The target is the PUA domain of tRNA-guanine(15) transglycosylase from Methanococcus vannielii.

Target sequence: KYRVIVDKSVEEFARAGKSVYSKFVINCDKELRPFEEVLVVNENDDLLAYGTNLLNSQELMEFDYGVAVNIRGGLK

Starting minibinder: SNRQKIKNELAKVIYSADGLTLEELRGKFQEAANKLKSNGIMKDSKADRFLREVAAAKSKDELVNIGGRFA

Modelled complex:
Amino acid sequence: KYRVIVDKSVEEFARAGKSVYSKFVINCDKELRPFEEVLVVNENDDLLAYGTNLLNSQELMEFDYGVAVNIRGGLK
Amino acid sequence: SNRQKIKNELAKVIYSADGLTLEELRGKFQEAANKLKSNGIMKDSKADRFLREVAAAKSKDELVNIGGRFA
Repeated sequence: KYRVIVDKSVEEFARAGKSVYSKFVINCDKELRPFEEVLVVNENDDLLAYGTNLLNSQELMEFDYGVAVNIRGGLK
Repeated sequence: SNRQKIKNELAKVIYSADGLTLEELRGKFQEAANKLKSNGIMKDSKADRFLREVAAAKSKDELVNIGGRFA
């Protein structure tokens, strides 16, 4: 599965099942397209959550507004 | 780092937005900015710009977007 890498400031929220805002995405797989299932990880590649990606890879890296990933489940 | 501390504090406010009214959310952002400014974590000029935008915002969505831009 493709990965979306998020800032450590939002790890607790992702693990709690809260959706990821685009501002807090720090990297992603470059082939990623909207509506693909993704793993949400931190910079250490620890799995935090999984869900539905909403943005293409360029938008994930460039948008500073809106939801990037609808989380379906967090890993506590 | 100061940059990470700003992200941490603003993320907490952003993720609290669903349970708050517009004025409650505005107040939380103002409180966070004043704290970060007084502790020297956020530069005075950045904090002052942020506070001006927060004061002018007309909706919770605008506030969340402002929080994201400054995080």

Every structure here was computed and every verdict on binding came from a predicted score for the interface, so nothing was measured.

## Step 1: Tyr15Asn

Tyr15, in the binder's first helix, lay against target Val10, Phe13, Lys18, Tyr21 and Phe24 and hydrogen-bonded to the backbone of target Ser19 and Tyr21. With asparagine there, the design scored far below the starting sequence, which remained the reference (the best design so far). The variant could not be placed reliably on the target. Asparagine was probably too short and polar to cover this largely hydrophobic patch and reach the backbone.

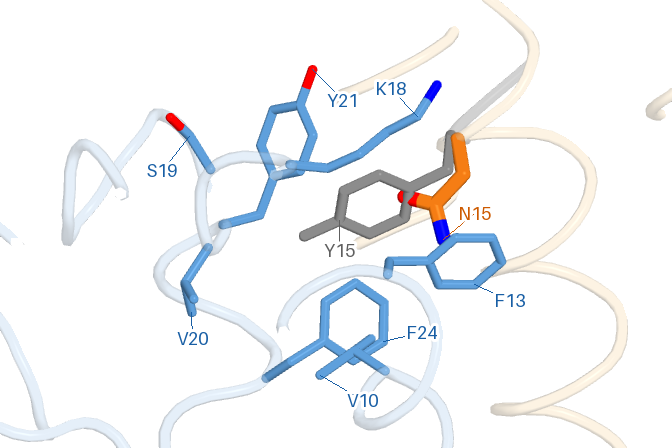
Tyr15Asn laid onto the earlier design's pose, with the old side chain in gray, the new one in orange and target residues, including Phe13, Tyr21 and Phe24, in blue. Here and below, any dashes link polar atoms that lie close in one sampled model; some don't hold up in repeat predictions, and the text doesn't count them.

## Step 2: Ile6Arg

Binder Ile6, also in helix 1, had no consistent contact with the target. The predicted effect of arginine was positive, and this variant became the reference. Arg6 found no lasting partner either, and a salt bridge between binder Lys7 and target Asp7 disappeared, so the contacts do not explain the gain. A charged, helix-friendly residue may simply suit this spot better than a branched hydrophobic one.

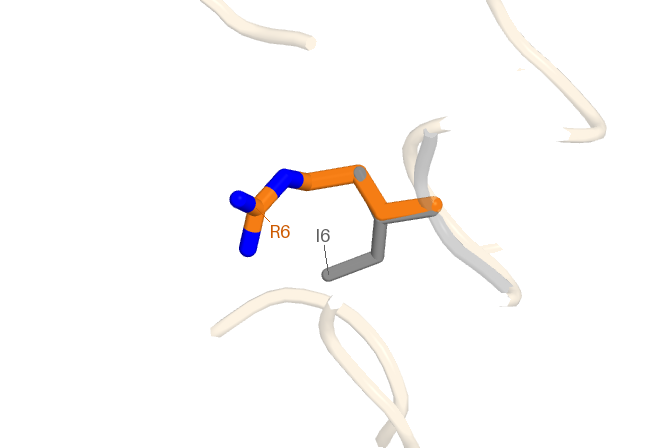
Ile6Arg, with no target residue close enough to be drawn.

## Step 3: Lys12Ala

Lys12 in binder helix 1 only grazed target Phe13. Trimming it to alanine was predicted to be harmful, and lysine stayed. Ala12 made similarly faint contact with Phe13, which leaves the loss without a visible cause at the interface.

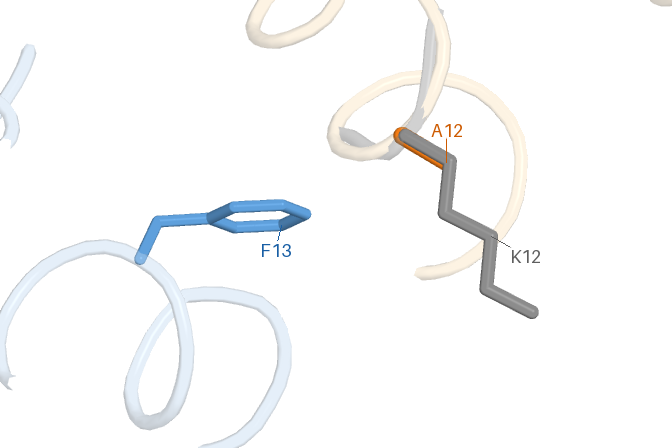
Lys12Ala beside target Phe13.

## Step 4: Gly19Asp

Gly19 sat in a binder loop without a regular partner on the target. The aspartate variant scored about level with the reference and was not kept. Asp19 did not engage the target either, which suggests that the loop had room for the added side chain and charge.

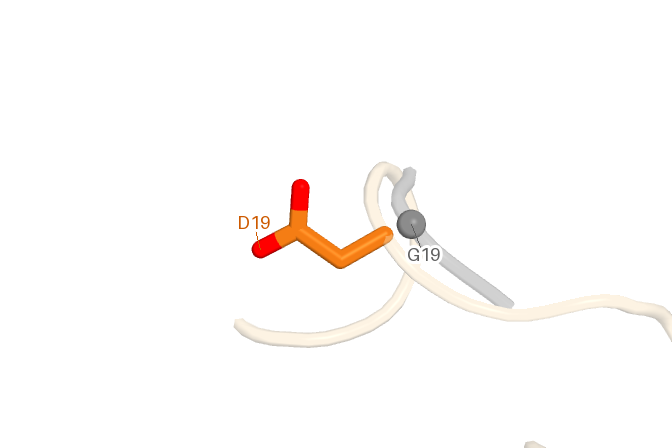
Gly19Asp, with no target residue near enough to show.

## Step 5: Lys7Arg

In the reference, Lys7 of binder helix 1 just brushed target Asp7, Ser9 and Phe24. Arginine, which preserves the positive charge, underperformed badly in silico and was dropped. The prediction no longer settled on a trustworthy complex. Charge alone was evidently not enough, and the broader guanidinium group may have been hard to fit.

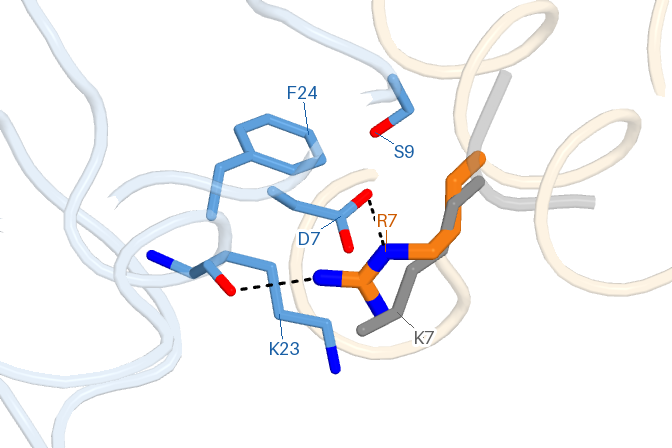
Lys7Arg with target Asp7, Ser9, Lys23 and Phe24.

## Step 6: Tyr15Val

Binder Tyr15 now rested against target Val10, Phe13, Lys18 and Tyr21, still bonding to the backbone of target Ser19 and Tyr21. Valine was far inferior by the score, so tyrosine was retained. No dependable binding arrangement emerged. Since both a small polar residue and a small hydrophobic one had failed, the site probably needs the ring's reach and area, together with the hydroxyl's ability to form hydrogen bonds.

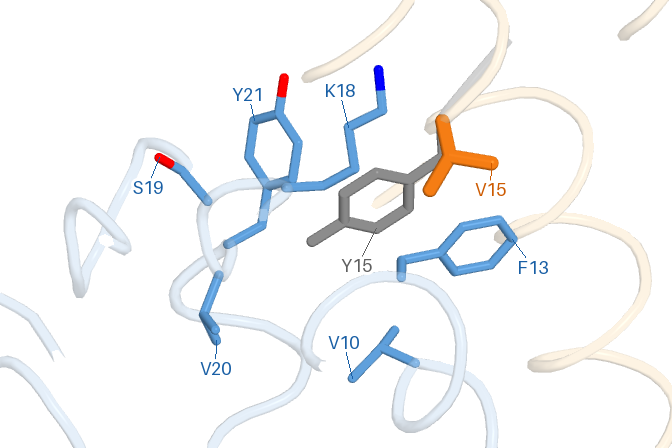
Tyr15Val laid onto the earlier pose, among target Val10, Phe13, Lys18, Ser19, Val20 and Tyr21.

## Step 7: Lys7Tyr

This edit put an aromatic ring in place of binder Lys7, which skimmed target Asp7, Ser9 and Phe24. The predicted effect was strongly negative, and the reference stood. The binder's position on the target became uncertain, as it had with arginine. Both replacements end in a wide, flat group, so crowding is a plausible shared cause.

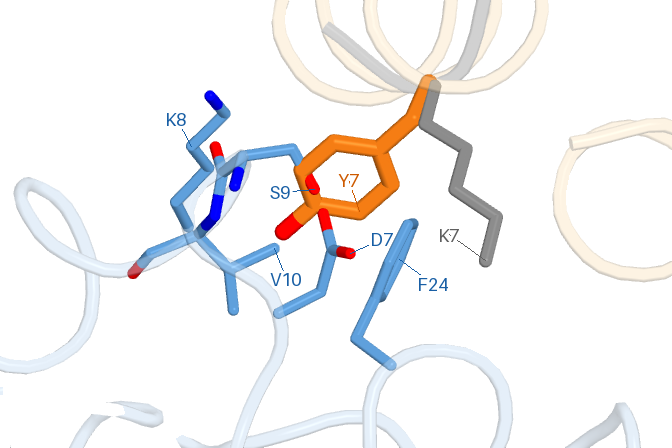
Lys7Tyr laid onto the earlier pose, near target Asp7, Lys8, Ser9, Val10 and Phe24.

## Step 8: Lys7Leu

The same binder lysine, in marginal contact with target Asp7, Ser9 and Phe24, was next changed to leucine. This was predicted to be harmless but brought no clear gain, and Lys7 stayed. Leu7 settled against target Phe24 while binder Ala71 lost its contact with that ring, perhaps an even trade. The position therefore did not appear to need a charge, and leucine may have fitted because it is more compact than arginine or tyrosine.

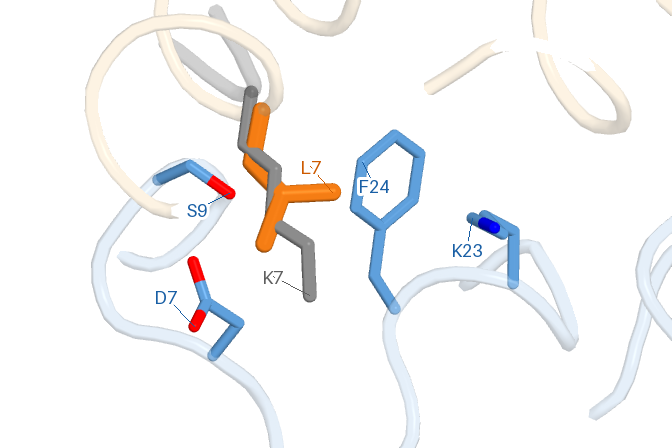
Lys7Leu with target Asp7, Ser9, Lys23 and Phe24.

## Step 9: Arg69Ala

Arg69, in binder helix 4, leaned against target Asp64. The alanine variant scored below the reference and was set aside. Ala69 hardly reached target Lys23 and Asp64, and binder Ala71 lost its packing against Lys23. Binder Lys7 regained its salt bridge to target Asp7 and binder Tyr15 its contact with target Phe24, without making up the difference. A long, positive side chain probably suits the acidic Asp64.

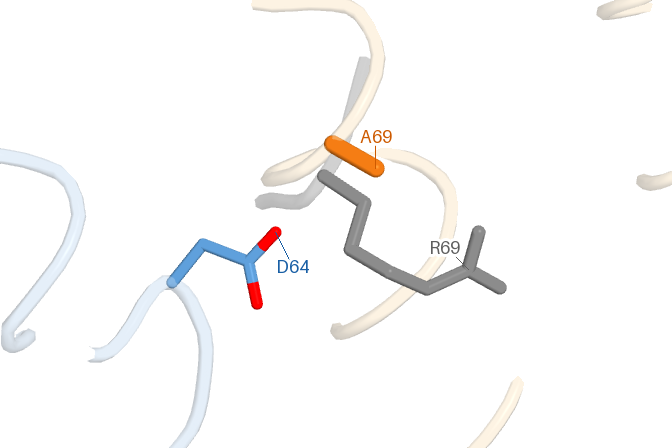
Arg69Ala opposite target Asp64.

## Step 10: Gly68Gln

Gly68 in binder helix 4 had no side chain and made only glancing contact with target Lys23 and Asp64. Glutamine outperformed it in silico by a wide margin, giving a new reference that carried Ile6Arg/Gly68Gln.

Gln68 nestled among target Tyr21, Lys23, Asp64 and Tyr65 and hydrogen-bonded to the backbone of target Ser22, Lys23 and Gly66. Binder Asn65 also gained a bond to the Gly66 backbone, while binder Gln4 and Ala71 stopped packing against target Lys8 and Lys23, respectively. Glutamine likely filled a vacant space, where an amide that both donates and accepts hydrogen bonds could link two stretches of target backbone. Replacing glycine may also have steadied the helix.

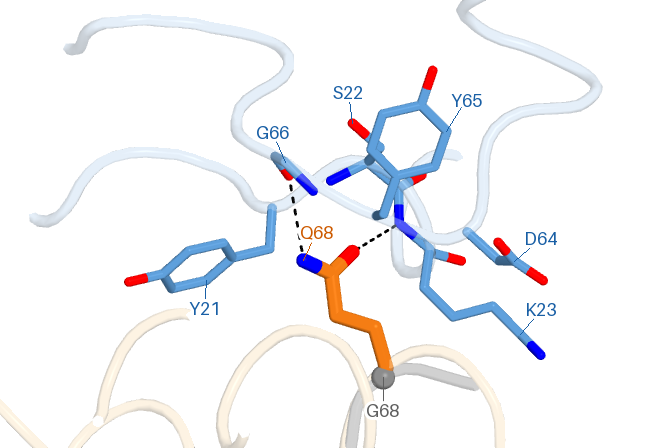
Gly68Gln among target Tyr21, Ser22, Lys23, Asp64, Tyr65 and Gly66.

## Step 11: Gln68Leu

Leucine replaced the new binder Gln68, with its packing contacts and its bonds to the backbone of target Ser22, Lys23 and Gly66. The result was inferior by the score, and glutamine stayed. Leu68 contacted target Tyr21, Lys23 and Phe24 but hydrogen-bonded only through its own backbone, to Lys23. Binder Asn65 let go of target Tyr65 and Gly66, and binder Arg69 of target Asp64. Hydrophobic contact apparently could not stand in for the polar network.

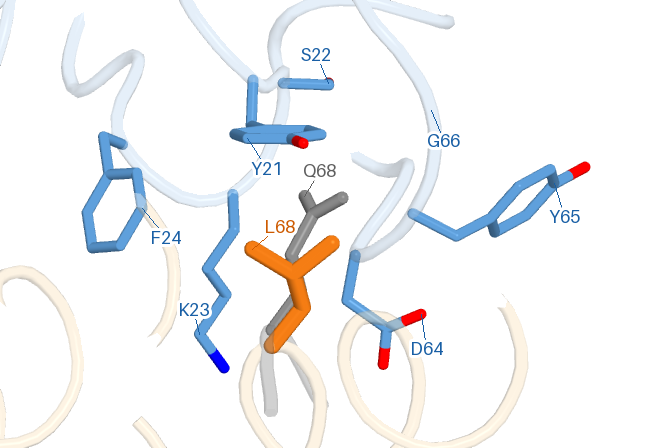
Gln68Leu with target Tyr21 through Phe24 and Asp64 through Gly66.

## Step 12: Gln68Met

Binder Gln68, bridging the target segments around Lys23 and Gly66, was exchanged for methionine, which is also unbranched and of similar length. The variant scored far below the reference and was discarded. Met68 lay against target Tyr21, Lys23 and Tyr65, with only its backbone bonding to Lys23. Binder Val64 lost target Tyr21 and binder Asn65 lost target Tyr65 and Gly66, though binder Asn8 gained contact with target Ser9. Together with leucine, this points to the amide mattering more than size alone.

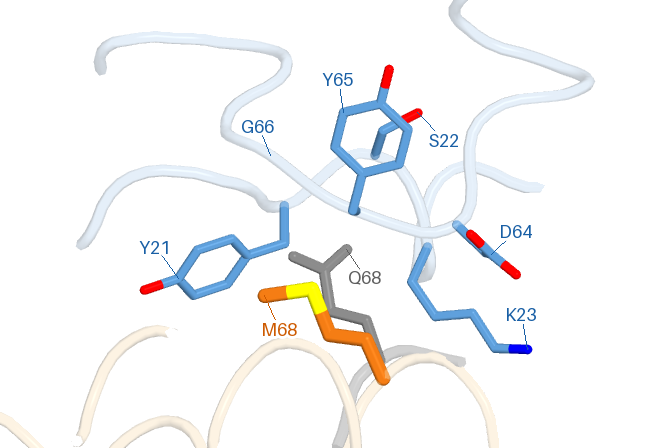
Gln68Met with target Tyr21 through Lys23 and Asp64 through Gly66.

## Step 13: Gln4Ile

Gln4, near the start of binder helix 1, hydrogen-bonded to target Asp7. Isoleucine was predicted to be very harmful and was not carried forward. The variant had no convincing docked position. Its side chain cannot form that bond, and a branched hydrocarbon is probably a poor neighbor for the carboxylate.

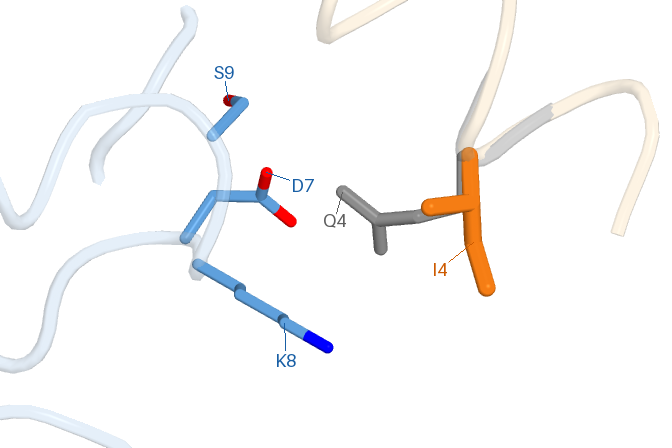
Gln4Ile laid onto the earlier pose, beside target Asp7, Lys8 and Ser9.

## Step 14: Arg69Asp

This edit reversed the charge of binder Arg69, which rested on target Asp64. The predicted effect was large and negative, so arginine remained. Asp69 placed its negative charge close to that of Asp64. Repulsion would explain why aspartate cost more than alanine had in the earlier reference: alanine removed a favorable neighbor, whereas aspartate also added an unfavorable one.

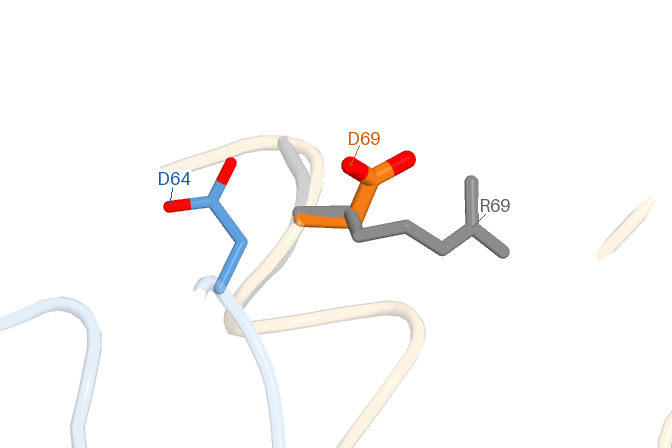
Arg69Asp opposite target Asp64.

## Step 15: Asn65Gln

Asn65 in binder helix 4 touched target Tyr65 and bonded to the backbone of target Gly66. Glutamine, longer by one methylene, underperformed in silico and was not adopted. Gln65 kept the Tyr65 contact but lost the bond. Binder Gln68 also lost its bonds to target Ser22 and Lys23, and binder Tyr15 its bond to target Tyr21. New contacts from binder Arg69 to target Tyr65 and binder Ala71 to target Lys23 did not compensate. The extra length seems to have pushed the surrounding hydrogen bonds out of alignment.

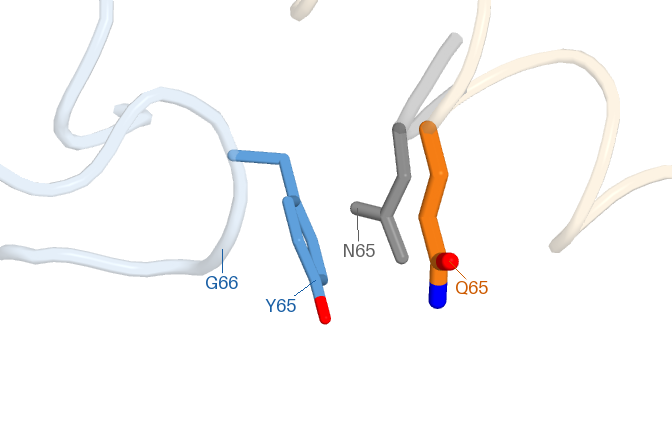
Asn65Gln beside target Tyr65 and Gly66.

## Step 16: Lys12Tyr

Binder Lys12, still at the fringe of target Phe13, was changed to tyrosine. The design scored far below the reference, which was left unchanged. The complex could not be modelled with confidence, so nothing supported stacking between the rings. As alanine had also lost ground, lysine's charge or flexibility may matter, although its sparse contacts do not show how.

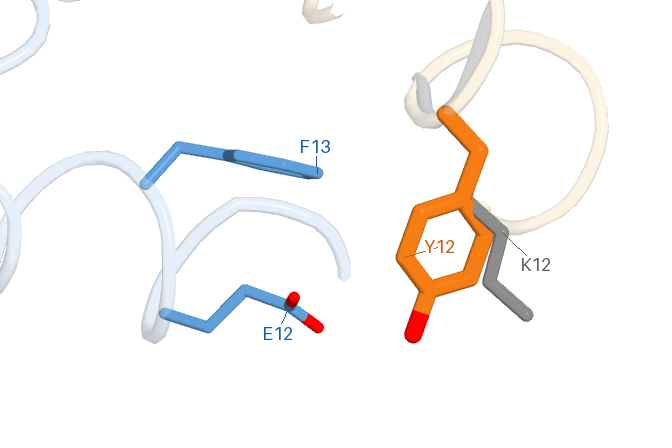
Lys12Tyr laid onto the earlier pose, near target Glu12 and Phe13.

## Step 17: Ala11Leu

Ala11 in binder helix 1 sat against target Ser9 and Phe24. The leucine variant was greatly inferior by the score, and alanine was kept. Leu11 held those contacts and added target Val10, but binder Tyr15 lost Val10 and its bond to the backbone of target Tyr21. Binder Gln4 traded its bond to target Asp7 for contact with target Lys8, binder Lys7 formed a salt bridge with Asp7, and the backbone of binder Arg69 bonded to target Lys23. Despite these additions, the larger side chain probably did harm by nudging Tyr15 out of its best position.

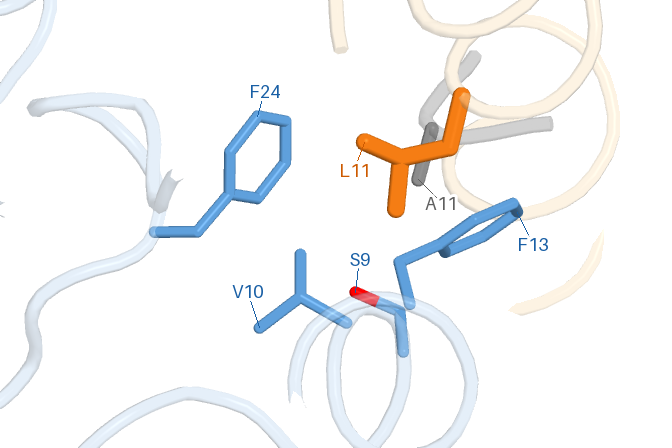
Ala11Leu among target Ser9, Val10, Phe13 and Phe24.

## The final design and what the target wants

The best design overall was Ile6Arg/Gly68Gln, which scored far above the start and had a confidently predicted interface.

Final sequence: SNRQKRKNELAKVIYSADGLTLEELRGKFQEAANKLKSNGIMKDSKADRFLREVAAAKSKDELVNIGQRFA

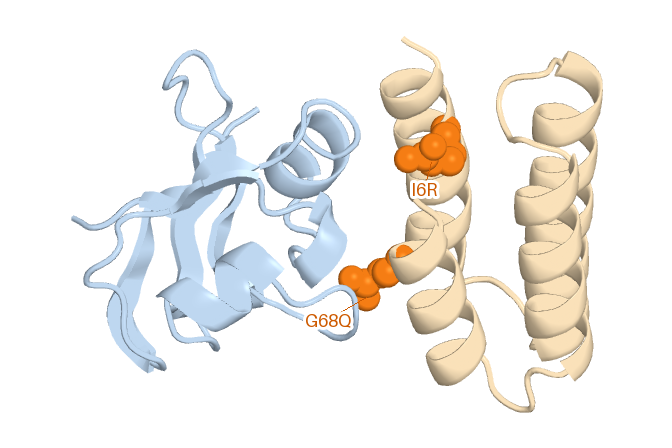
The whole final complex, with the target in pale blue, the binder in pale orange and the changed side chains, Arg6 and Gln68, as orange spheres.

The predictions favor a binder that covers the target's aromatic surface while hydrogen-bonding to nearby backbone. On binder helix 1, that means Tyr15 reaching the backbone of target Ser19 and Tyr21, a small residue such as Ala11 beside it, and a hydrogen-bond donor such as Gln4 facing target Asp7. Binder Ile14, Val64 and Ala71 added contact with target Tyr21 or Phe24, but were never varied.

On binder helix 4, they favor Gln68 linking the backbone around target Lys23 and Gly66, the shorter amide of Asn65 alongside, and positive Arg69 next to target Asp64. Outside the main contacts, binder Arg6 and Lys12 were preferred for unclear reasons, while position 7 accepted lysine or leucine and position 19 glycine or aspartate.

The binder changes that the predictions disfavor are shrinking Tyr15, enlarging Ala11, lengthening Asn65, replacing the amides at 4 or 68 with hydrophobic groups, putting arginine or tyrosine at 7 or alanine or tyrosine at 12, and removing or, above all, reversing the charge at 69.